# Fitting a nanobody to the helix and loop of a UPF0102 protein

The bacterial UPF0102 protein JGI23_01712 presents a chemically mixed site. Greasy side chains from a helix and neighbouring strands lie beside a loop where charged residues surround a phenylalanine. A binder must cover the nonpolar surface while finding partners for the polar groups it buries. All structures and outcomes here come from computational predictions of the interface, not from measurements.

Target, possibly one domain of the protein: MKDKGKIGEEIAVKFLSEKGYKILRRNYRFGHGEIDIIAMDGDILVFVEVKTRFSDKFGLPEDSVTIKKRKQLKKIAGAFLQFNDVKFSECRFDVVSIILQGRNVQINHIENAFQ

Starting nanobody: QVQLVESGGGLVQAGGSLRLSCAASGRTFSIRAMGWFRQAPGKEREFVAAILRSLGITYYADSVKGRFTISRDNAKNTVYLQMNSLKPEDTAVYYCAARGGAGRLKSAEYVDYWGQGTQVTVSS

Predicted starting complex, target first:
């Protein structure tokens, strides 16, 4: 049996790949945290947070990332840049929000989710 | 066409603190990353810290991590290096660096603009 997080991440990777993103890393860990997906959108380095729910309700919570999580993700991104020499022109943080309801999959890709 | 001016260097005892500033002027709209390098006598210039313009992501050389903090002014093309718990090994000329692309600021060969440097001396 697969957990919700793993199912959501596989969906997000496939979705981004079909959009033409190049997947560089999955589950990049530093300290006690991780970045779910690190990818290239052309020359832009993209750090992706994947949010997955099994839900039968509408009116979702905001796909926002808390101030505490933003700081954590920025530290992990800094570690990635310290230990990896990736050429890029800009970088951004995205959220891929996935709602699983039975056989239905709803994907919302939020580019530049936070700064 | 970018000028970088450092300030804040000086003499300090081991365990002390200093705050360096680097103000960028000129055609600064093209700068995507800023940071600091240092050069001790008889050594090659080495990376210290960097900050990306758009997201404020920071990263550090292992030798300074936990002791130094790079930051920037919200409204200005100015970066700061807060240096705490200074050691004699931190004695060097500190150079402000800037780059048009956001990646690769860690490598001195890809730096587009250098400041003139400010001396930091840490006495034992």
């Amino acid at each position: 049996m697969k957990d919700k997080g793993k199912i959501g991440e596989e969906i997000a990777v496939k979705f981004l790949s079909e959009k033409g993103y190049k997947i560089l890393r999955r589950n990049y860990r530093f300290g006690h945290g991780e970045i779910d997906i690190i990818a290239m959108d052309g020359d832009i380095l993209v750090f992706v947070e994947v949010k997955t729910r099994f839900s039968d309700k509408f009116g979702l919570p905001e796909d926002s990332v808390t101030i505490k999580k933003r700081k954590q993700l920025k530290k992990i991104a800094g570690a990635f840049l310290q230990f990896n020499d990736v050429k890029f022109s800009e970088c951004r943080f995205d959220v891929v929000s996935i709602i699983l309801q039975g056989r239905n999959v709803q994907i919302n890709h939020i580019e530049n989710a936070f700064q | 066409q970018v000028q970088l001016v450092e300030s804040g260097g000086g003499l300090v005892q081991a365990g002390g603190s200093l705050r360096l500033s680097c103000a960028a002027s000129g055609r600064t709209f093209s700068i995507r990353a800023m940071g600091w390098f240092r050069q001790a006598p008889g050594k090659e210039r080495e990376f210290v810290a960097a900050i990306l313009r758009s997201l404020g992501i920071t990263y550090y050389a292992d030798s300074v991590k936990g002791r130094f903090t790079i930051s920037r002014d919200n409204a200005k093309n100015t970066v700061y290096l807060q240096m705490n718990s200074l050691k004699p090994e931190d004695t060097a000329v500190y150079y402000c660096a800037a780059r048009g692309g956001a990646g690769r600021l860690k490598s001195a060969e890809y730096v587009d603009y250098w400041g003139q440097g400010t001396q930091v001396t840490v006495s034992s």

Numbering is sequential along each chain. Each trial makes swaps in the nanobody and is compared with the parent sequence, the best design so far.

## 1. I57G and G103S

Ile57 in CDR2 rests against target Ala77 and Phe93, while Gly103 in CDR3 hydrogen-bonds backbone to backbone with target Phe88. The swaps are predicted to destabilize the complex greatly. No reliable pose emerges, and either lost nonpolar bulk or a crowded backbone could be responsible.

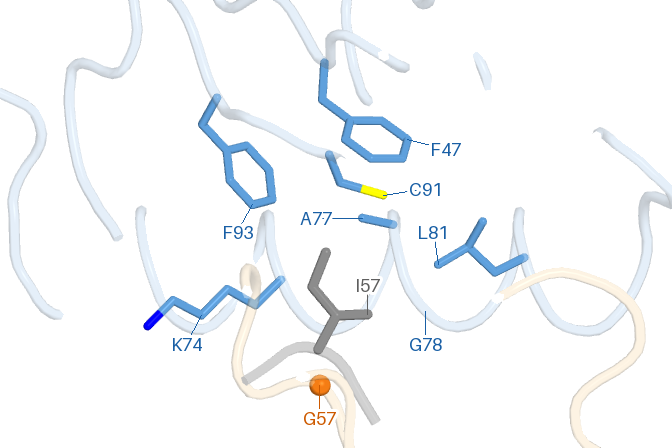
I57G near target Ala77 and Phe93, with the old side chain gray, the new one orange and target residues blue. Here and below, any dashes link polar atoms that lie close in one sampled model; the description keeps to bonds found in a majority of the models.

## 2. I57V

Valine shortens Ile57 by one carbon where it meets target Ala77 and Phe93. Strong destabilization is predicted, and the binder's placement becomes uncertain. This patch probably needs isoleucine's full reach.

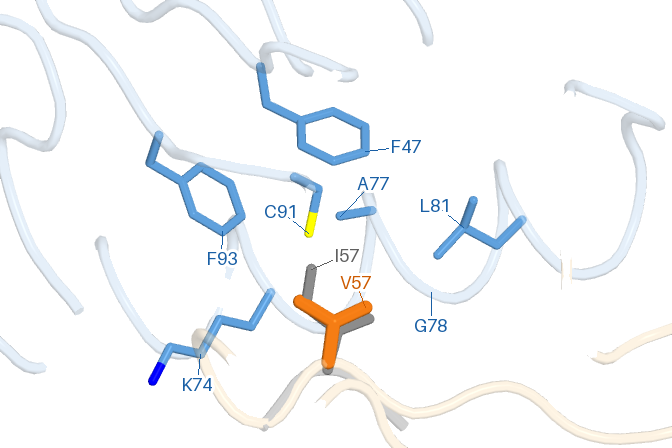
I57V beside target Ala77 and Phe93.

## 3. R32Q and Y59H

Arg32 in CDR1 forms a salt bridge with target Glu90, and Tyr59 in CDR2 covers the target helix at Gly78, Leu81 and Gln82. This pair is predicted to destabilize the complex severely, leaving no dependable pose. Losing the charge or shrinking the ring could each contribute.

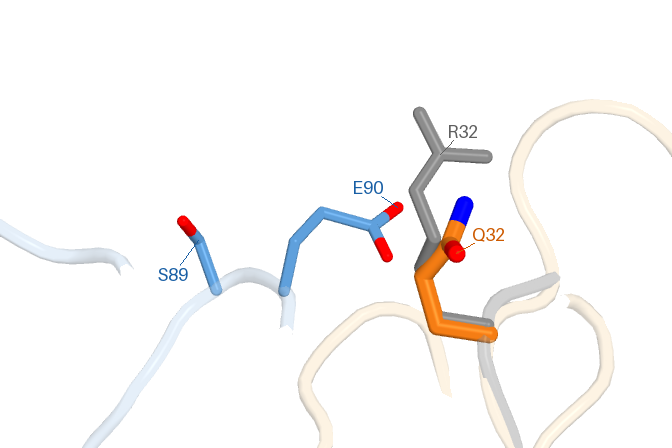
R32Q, overlaid on the parent's pose, near target Ser89 and Glu90.

## 4. G103Q

Glutamine replaces Gly103, the backbone partner of target Phe88. The swap is predicted to destabilize the complex, and its contacts cannot be assigned reliably. Glycine may permit a close approach or loop shape that a side chain hinders.

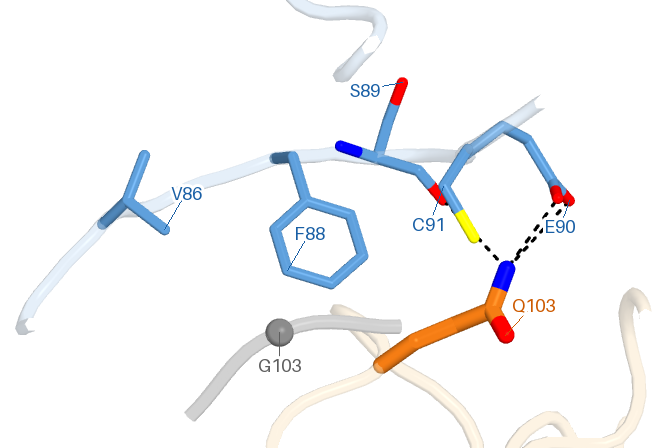
G103Q near target Val86, Phe88 and Ser89.

## 5. I31V and R104H

Ile31 in CDR1 has no lasting target contact, whereas Arg104 in CDR3 forms a salt bridge with target Asp85 and touches Lys87. Together the swaps are predicted to stabilize the complex, and both enter the parent sequence. His104 hydrogen-bonds to Asp85 and lies against it and Lys87, while Val31 still makes no steady contact. This trial cannot separate their contributions.

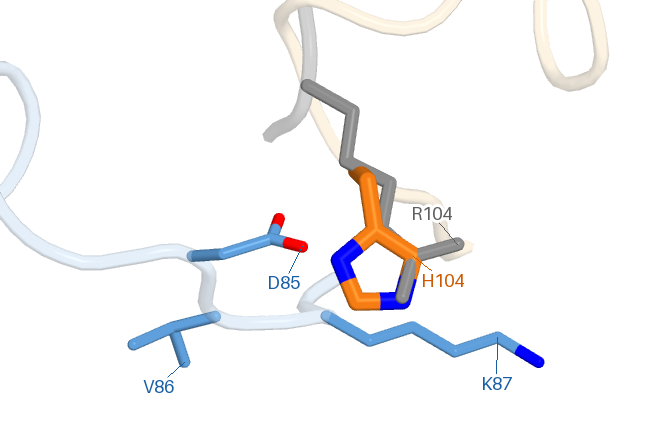
R104H beside target Asp85, Val86 and Lys87.

## 6. R99W

Arg99 in CDR3 hydrogen-bonds to the backbone of target Phe88. Tryptophan here is predicted to destabilize the complex sharply, with no trustworthy pose. Its rigid rings probably cannot reproduce arginine's long, flexible reach.

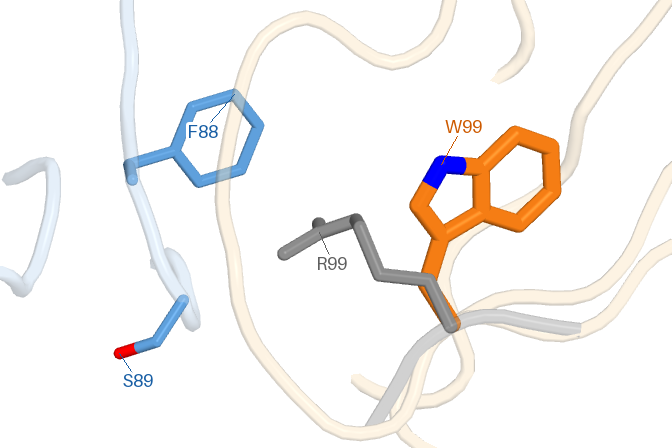
R99W, overlaid on the parent's pose, near target Phe88 and Ser89.

## 7. G103D and L105Y

Gly103 pairs with the backbone of target Phe88, and Leu105 has no consistent target contact. The prediction is a heavily destabilized complex with an unresolved pose. Crowding at 103 would fit trial 4, though the tyrosine may also matter.

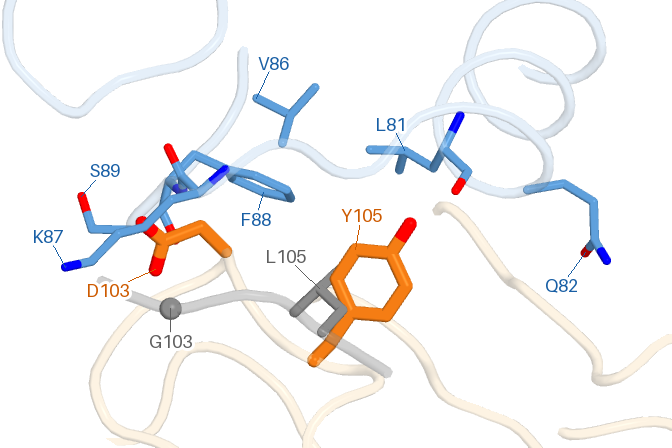
G103D and L105Y, overlaid on the parent's pose, near target Leu81, Gln82 and Phe88.

## 8. R32I and G101V

In the current parent, Arg32 lies against target Ser89 and Glu90, and Gly101 in CDR3 grazes target Phe88. The swaps are predicted to destabilize the complex greatly. Ile32 keeps only Ser89, Val101 finds no steady partner, and the binder's Leu52 loses Phe88. Removing a positive charge beside Glu90 may hurt, as may stiffening CDR3.

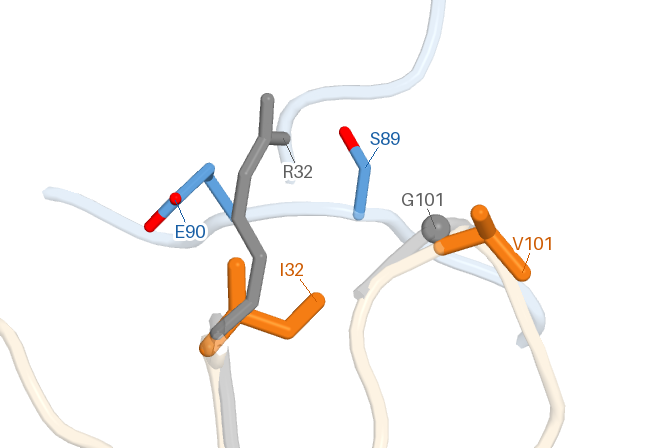
R32I and G101V, with target Ser89 and Glu90.

## 9. H104R

His104, which hydrogen-bonds to target Asp85 and touches Lys87, reverts to arginine. Predicted stability is essentially unchanged, so the parent keeps histidine. Arg104 touches the same residues and bonds to Asp85's backbone, while the binder's Ser54 loses its hydrogen bond to target Glu90. The tie suggests that I31V supplied trial 5's gain, although the contacts do not explain how.

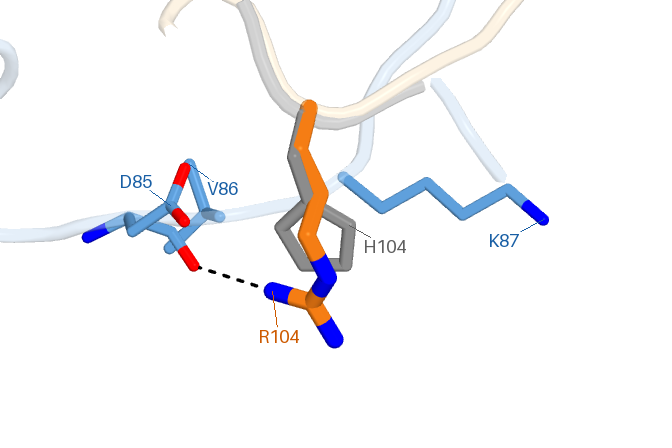
H104R beside target Asp85, Val86 and Lys87.

## 10. G103N

Asparagine takes the place of Gly103 opposite the backbone of target Phe88. A large destabilization is predicted. Asn103 touches target Lys87 instead, the binder's Arg99 loses its bond to Phe88, and Arg32 leaves target Glu90. A side chain here seems to disturb the fit along the target loop.

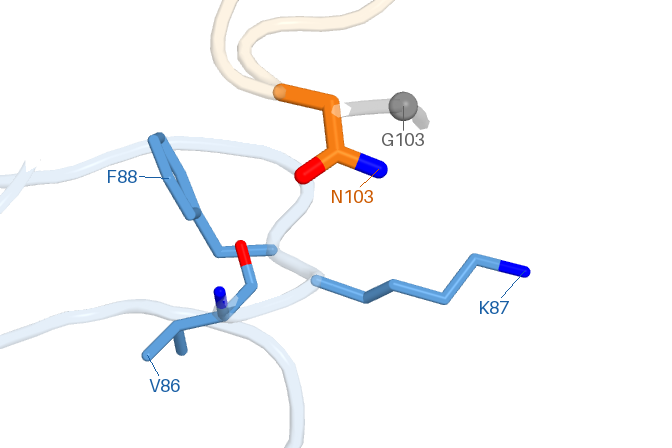
G103N near target Val86, Lys87 and Phe88, with the parent overlaid on the new pose.

## 11. L52I

Leu52 in CDR2 sits against target Phe88. Its isomer isoleucine is predicted to stabilize the complex and joins the parent sequence. Ile52 retains Phe88, while the binder's His104 gains contact with target Leu81 and hydrogen bonds to the backbones of Leu81 and Asn84. Moving the branch point may let the neighbouring CDR3 settle more snugly.

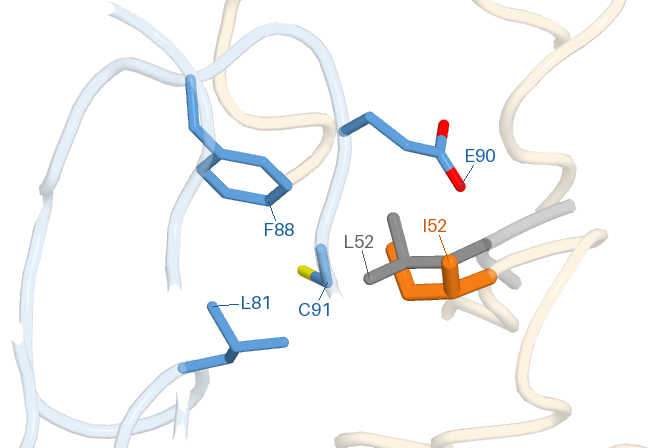
L52I among target Leu81, Phe88 and Cys91.

## 12. I52P and K106R

Ile52 contacts target Phe88, while Lys106 in CDR3 bonds to the backbone of target Gln82 and forms a salt bridge with Asp85. These swaps are predicted to destabilize the complex substantially. Pro52 meets target Cys91 instead, and Arg106 only brushes Gln82. Despite gains elsewhere in CDR3, the binder's Ile57 loses target Lys74 and Phe93. Proline may distort CDR2, and arginine may not fit lysine's niche.

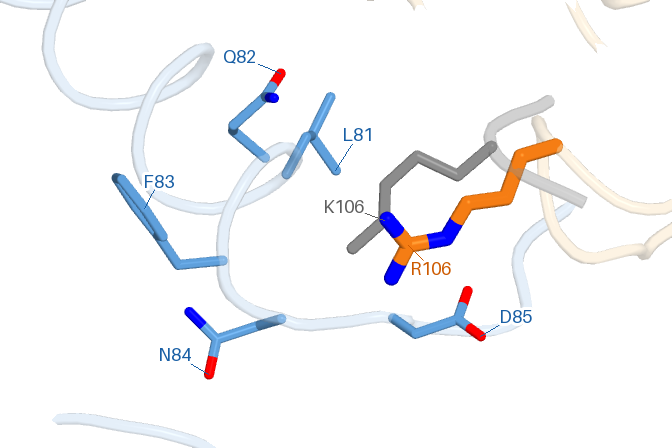
K106R near target Gln82, Asn84 and Asp85.

## 13. G103W and H104R

Gly103 pairs with target Phe88, and His104 bonds to the backbones of target Leu81 and Asn84. The combination is predicted to destabilize the complex greatly. The binder shifts: Trp103 meets target Asn84 and Asp85, Arg104 bonds to Gln82's backbone, and Ile52 and Ile57 lose contacts. Tryptophan is the likelier cause, since an earlier parent tolerates Arg104.

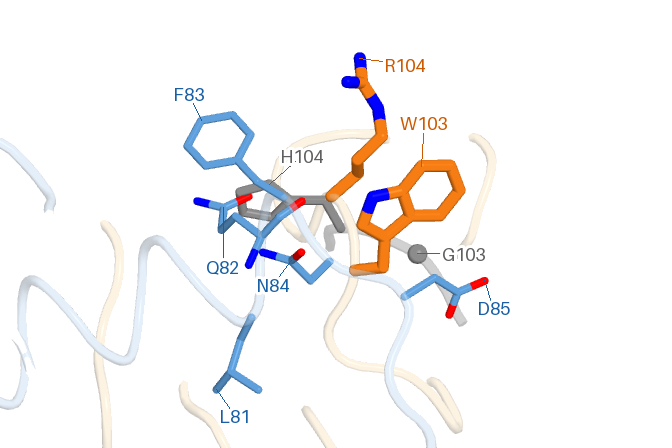
G103W and H104R near target Gln82, Asn84 and Asp85, with the parent overlaid on the new pose.

## 14. I52M and Y110L

Ile52 leans on target Phe88, and Tyr110 in CDR3 lightly touches target Lys87. Severe destabilization is predicted, with no settled pose. Flexible methionine may fit less well than isoleucine, but the lost tyrosine could also matter.

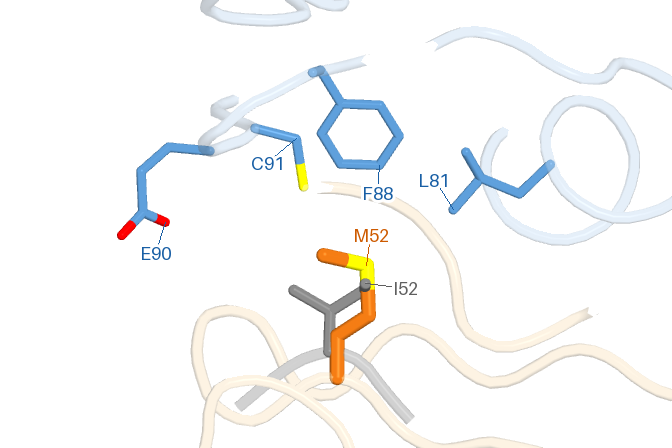
I52M among target Leu81, Phe88 and Cys91.

## 15. K106T

Lys106 links the backbone of target Gln82 with the carboxylate of Asp85. Threonine is predicted to destabilize the complex strongly. It merely skims target Leu81, and the binder's Arg99 and His104 lose their bonds to the backbones of target Phe88 and Leu81, respectively. With trial 12, this suggests that the site needs lysine's reach and compact charged tip.

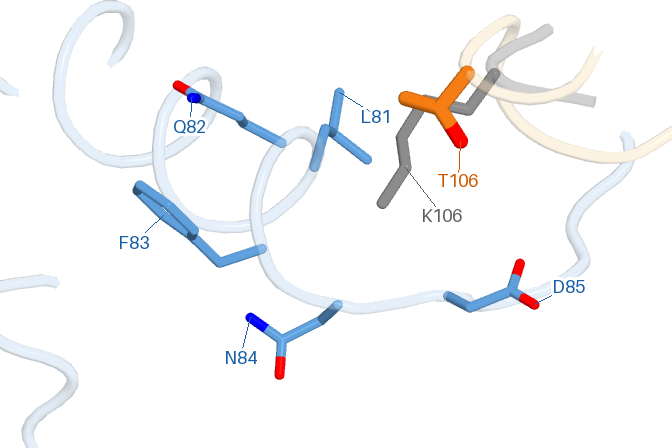
K106T near target Leu81, Gln82 and Asp85.

## 16. I52A and S54Y

Ile52 covers target Phe88, and Ser54 in CDR2 hydrogen-bonds to target Glu90. The pair is predicted to destabilize the complex greatly and yields no credible pose. Alanine could leave a cavity, and tyrosine could crowd Glu90.

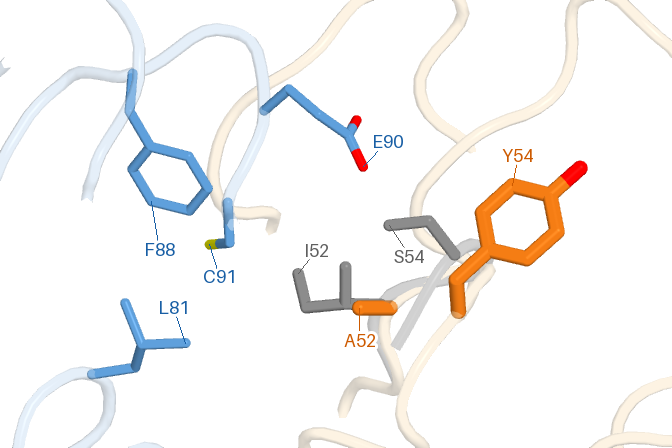
I52A and S54Y, overlaid on the parent's pose, near target Phe88 and Glu90.

## 17. G101S and A102V

In CDR3, Gly101 now has no persistent target contact, and Ala102 touches target Ser89. The swaps are predicted to stabilize the complex, and both are kept. Ser101 grazes target Phe88, Val102 spans Asp43, Lys87, Phe88 and Ser89, and Tyr110 gains a hydrogen bond to Lys87. The binder's His104 loses target Leu81, and Arg32 loses Ser89. Valine's wider coverage plausibly helps, although neither swap is tested alone.

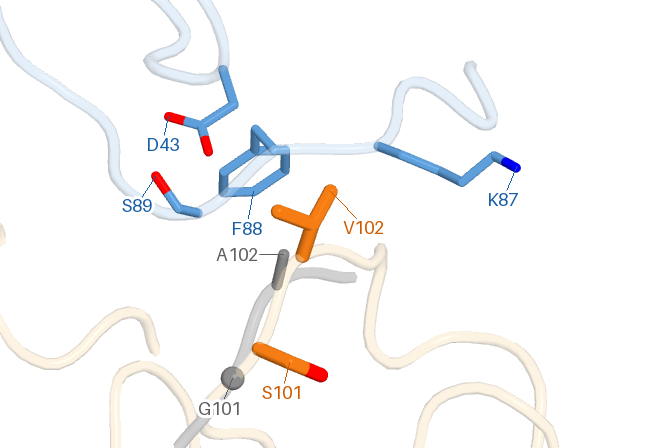
G101S and A102V beside target Asp43, Lys87, Phe88 and Ser89.

## What the target wants

The best design carries I31V, L52I, G101S, A102V and R104H. It has a confidently modelled interface and is predicted to form a far more stable complex than the starting nanobody.

Final nanobody: QVQLVESGGGLVQAGGSLRLSCAASGRTFSVRAMGWFRQAPGKEREFVAAIIRSLGITYYADSVKGRFTISRDNAKNTVYLQMNSLKPEDTAVYYCAARGSVGHLKSAEYVDYWGQGTQVTVSS

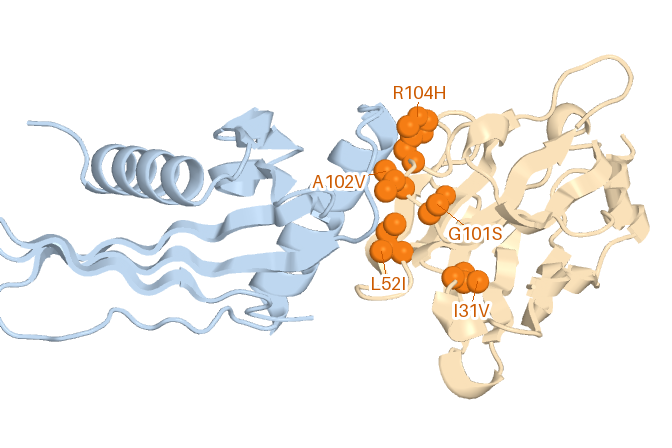
The final complex, with the target pale blue, the binder pale orange and side chains that differ from the start as orange spheres.

The predictions favor closely fitted nonpolar side chains in CDR2: Ile52 against target Leu81, Phe88 and Cys91, and Ile57 against Lys74, Ala77 and Phe93. Binder Leu55 and Tyr59 extend this cover over the target's strands and helix, though neither is swapped alone.

Along the target loop, they favor binder Gly103 and Arg99 bonding to Phe88's backbone, and Lys106 joining the helix end to Asp85. Binder Arg32 and Ser54 meet target Glu90, while framework Tyr60, Asp62 and Lys65 hydrogen-bond to target Gln82. Small Ser101 and branched Val102 are favored as a pair, position 104 accepts histidine or arginine, and Val31 appears to help indirectly.

The predictions argue against adding a side chain at 103, shortening Ile57, or replacing Arg99 or Lys106 with residues that cannot keep their polar bonds.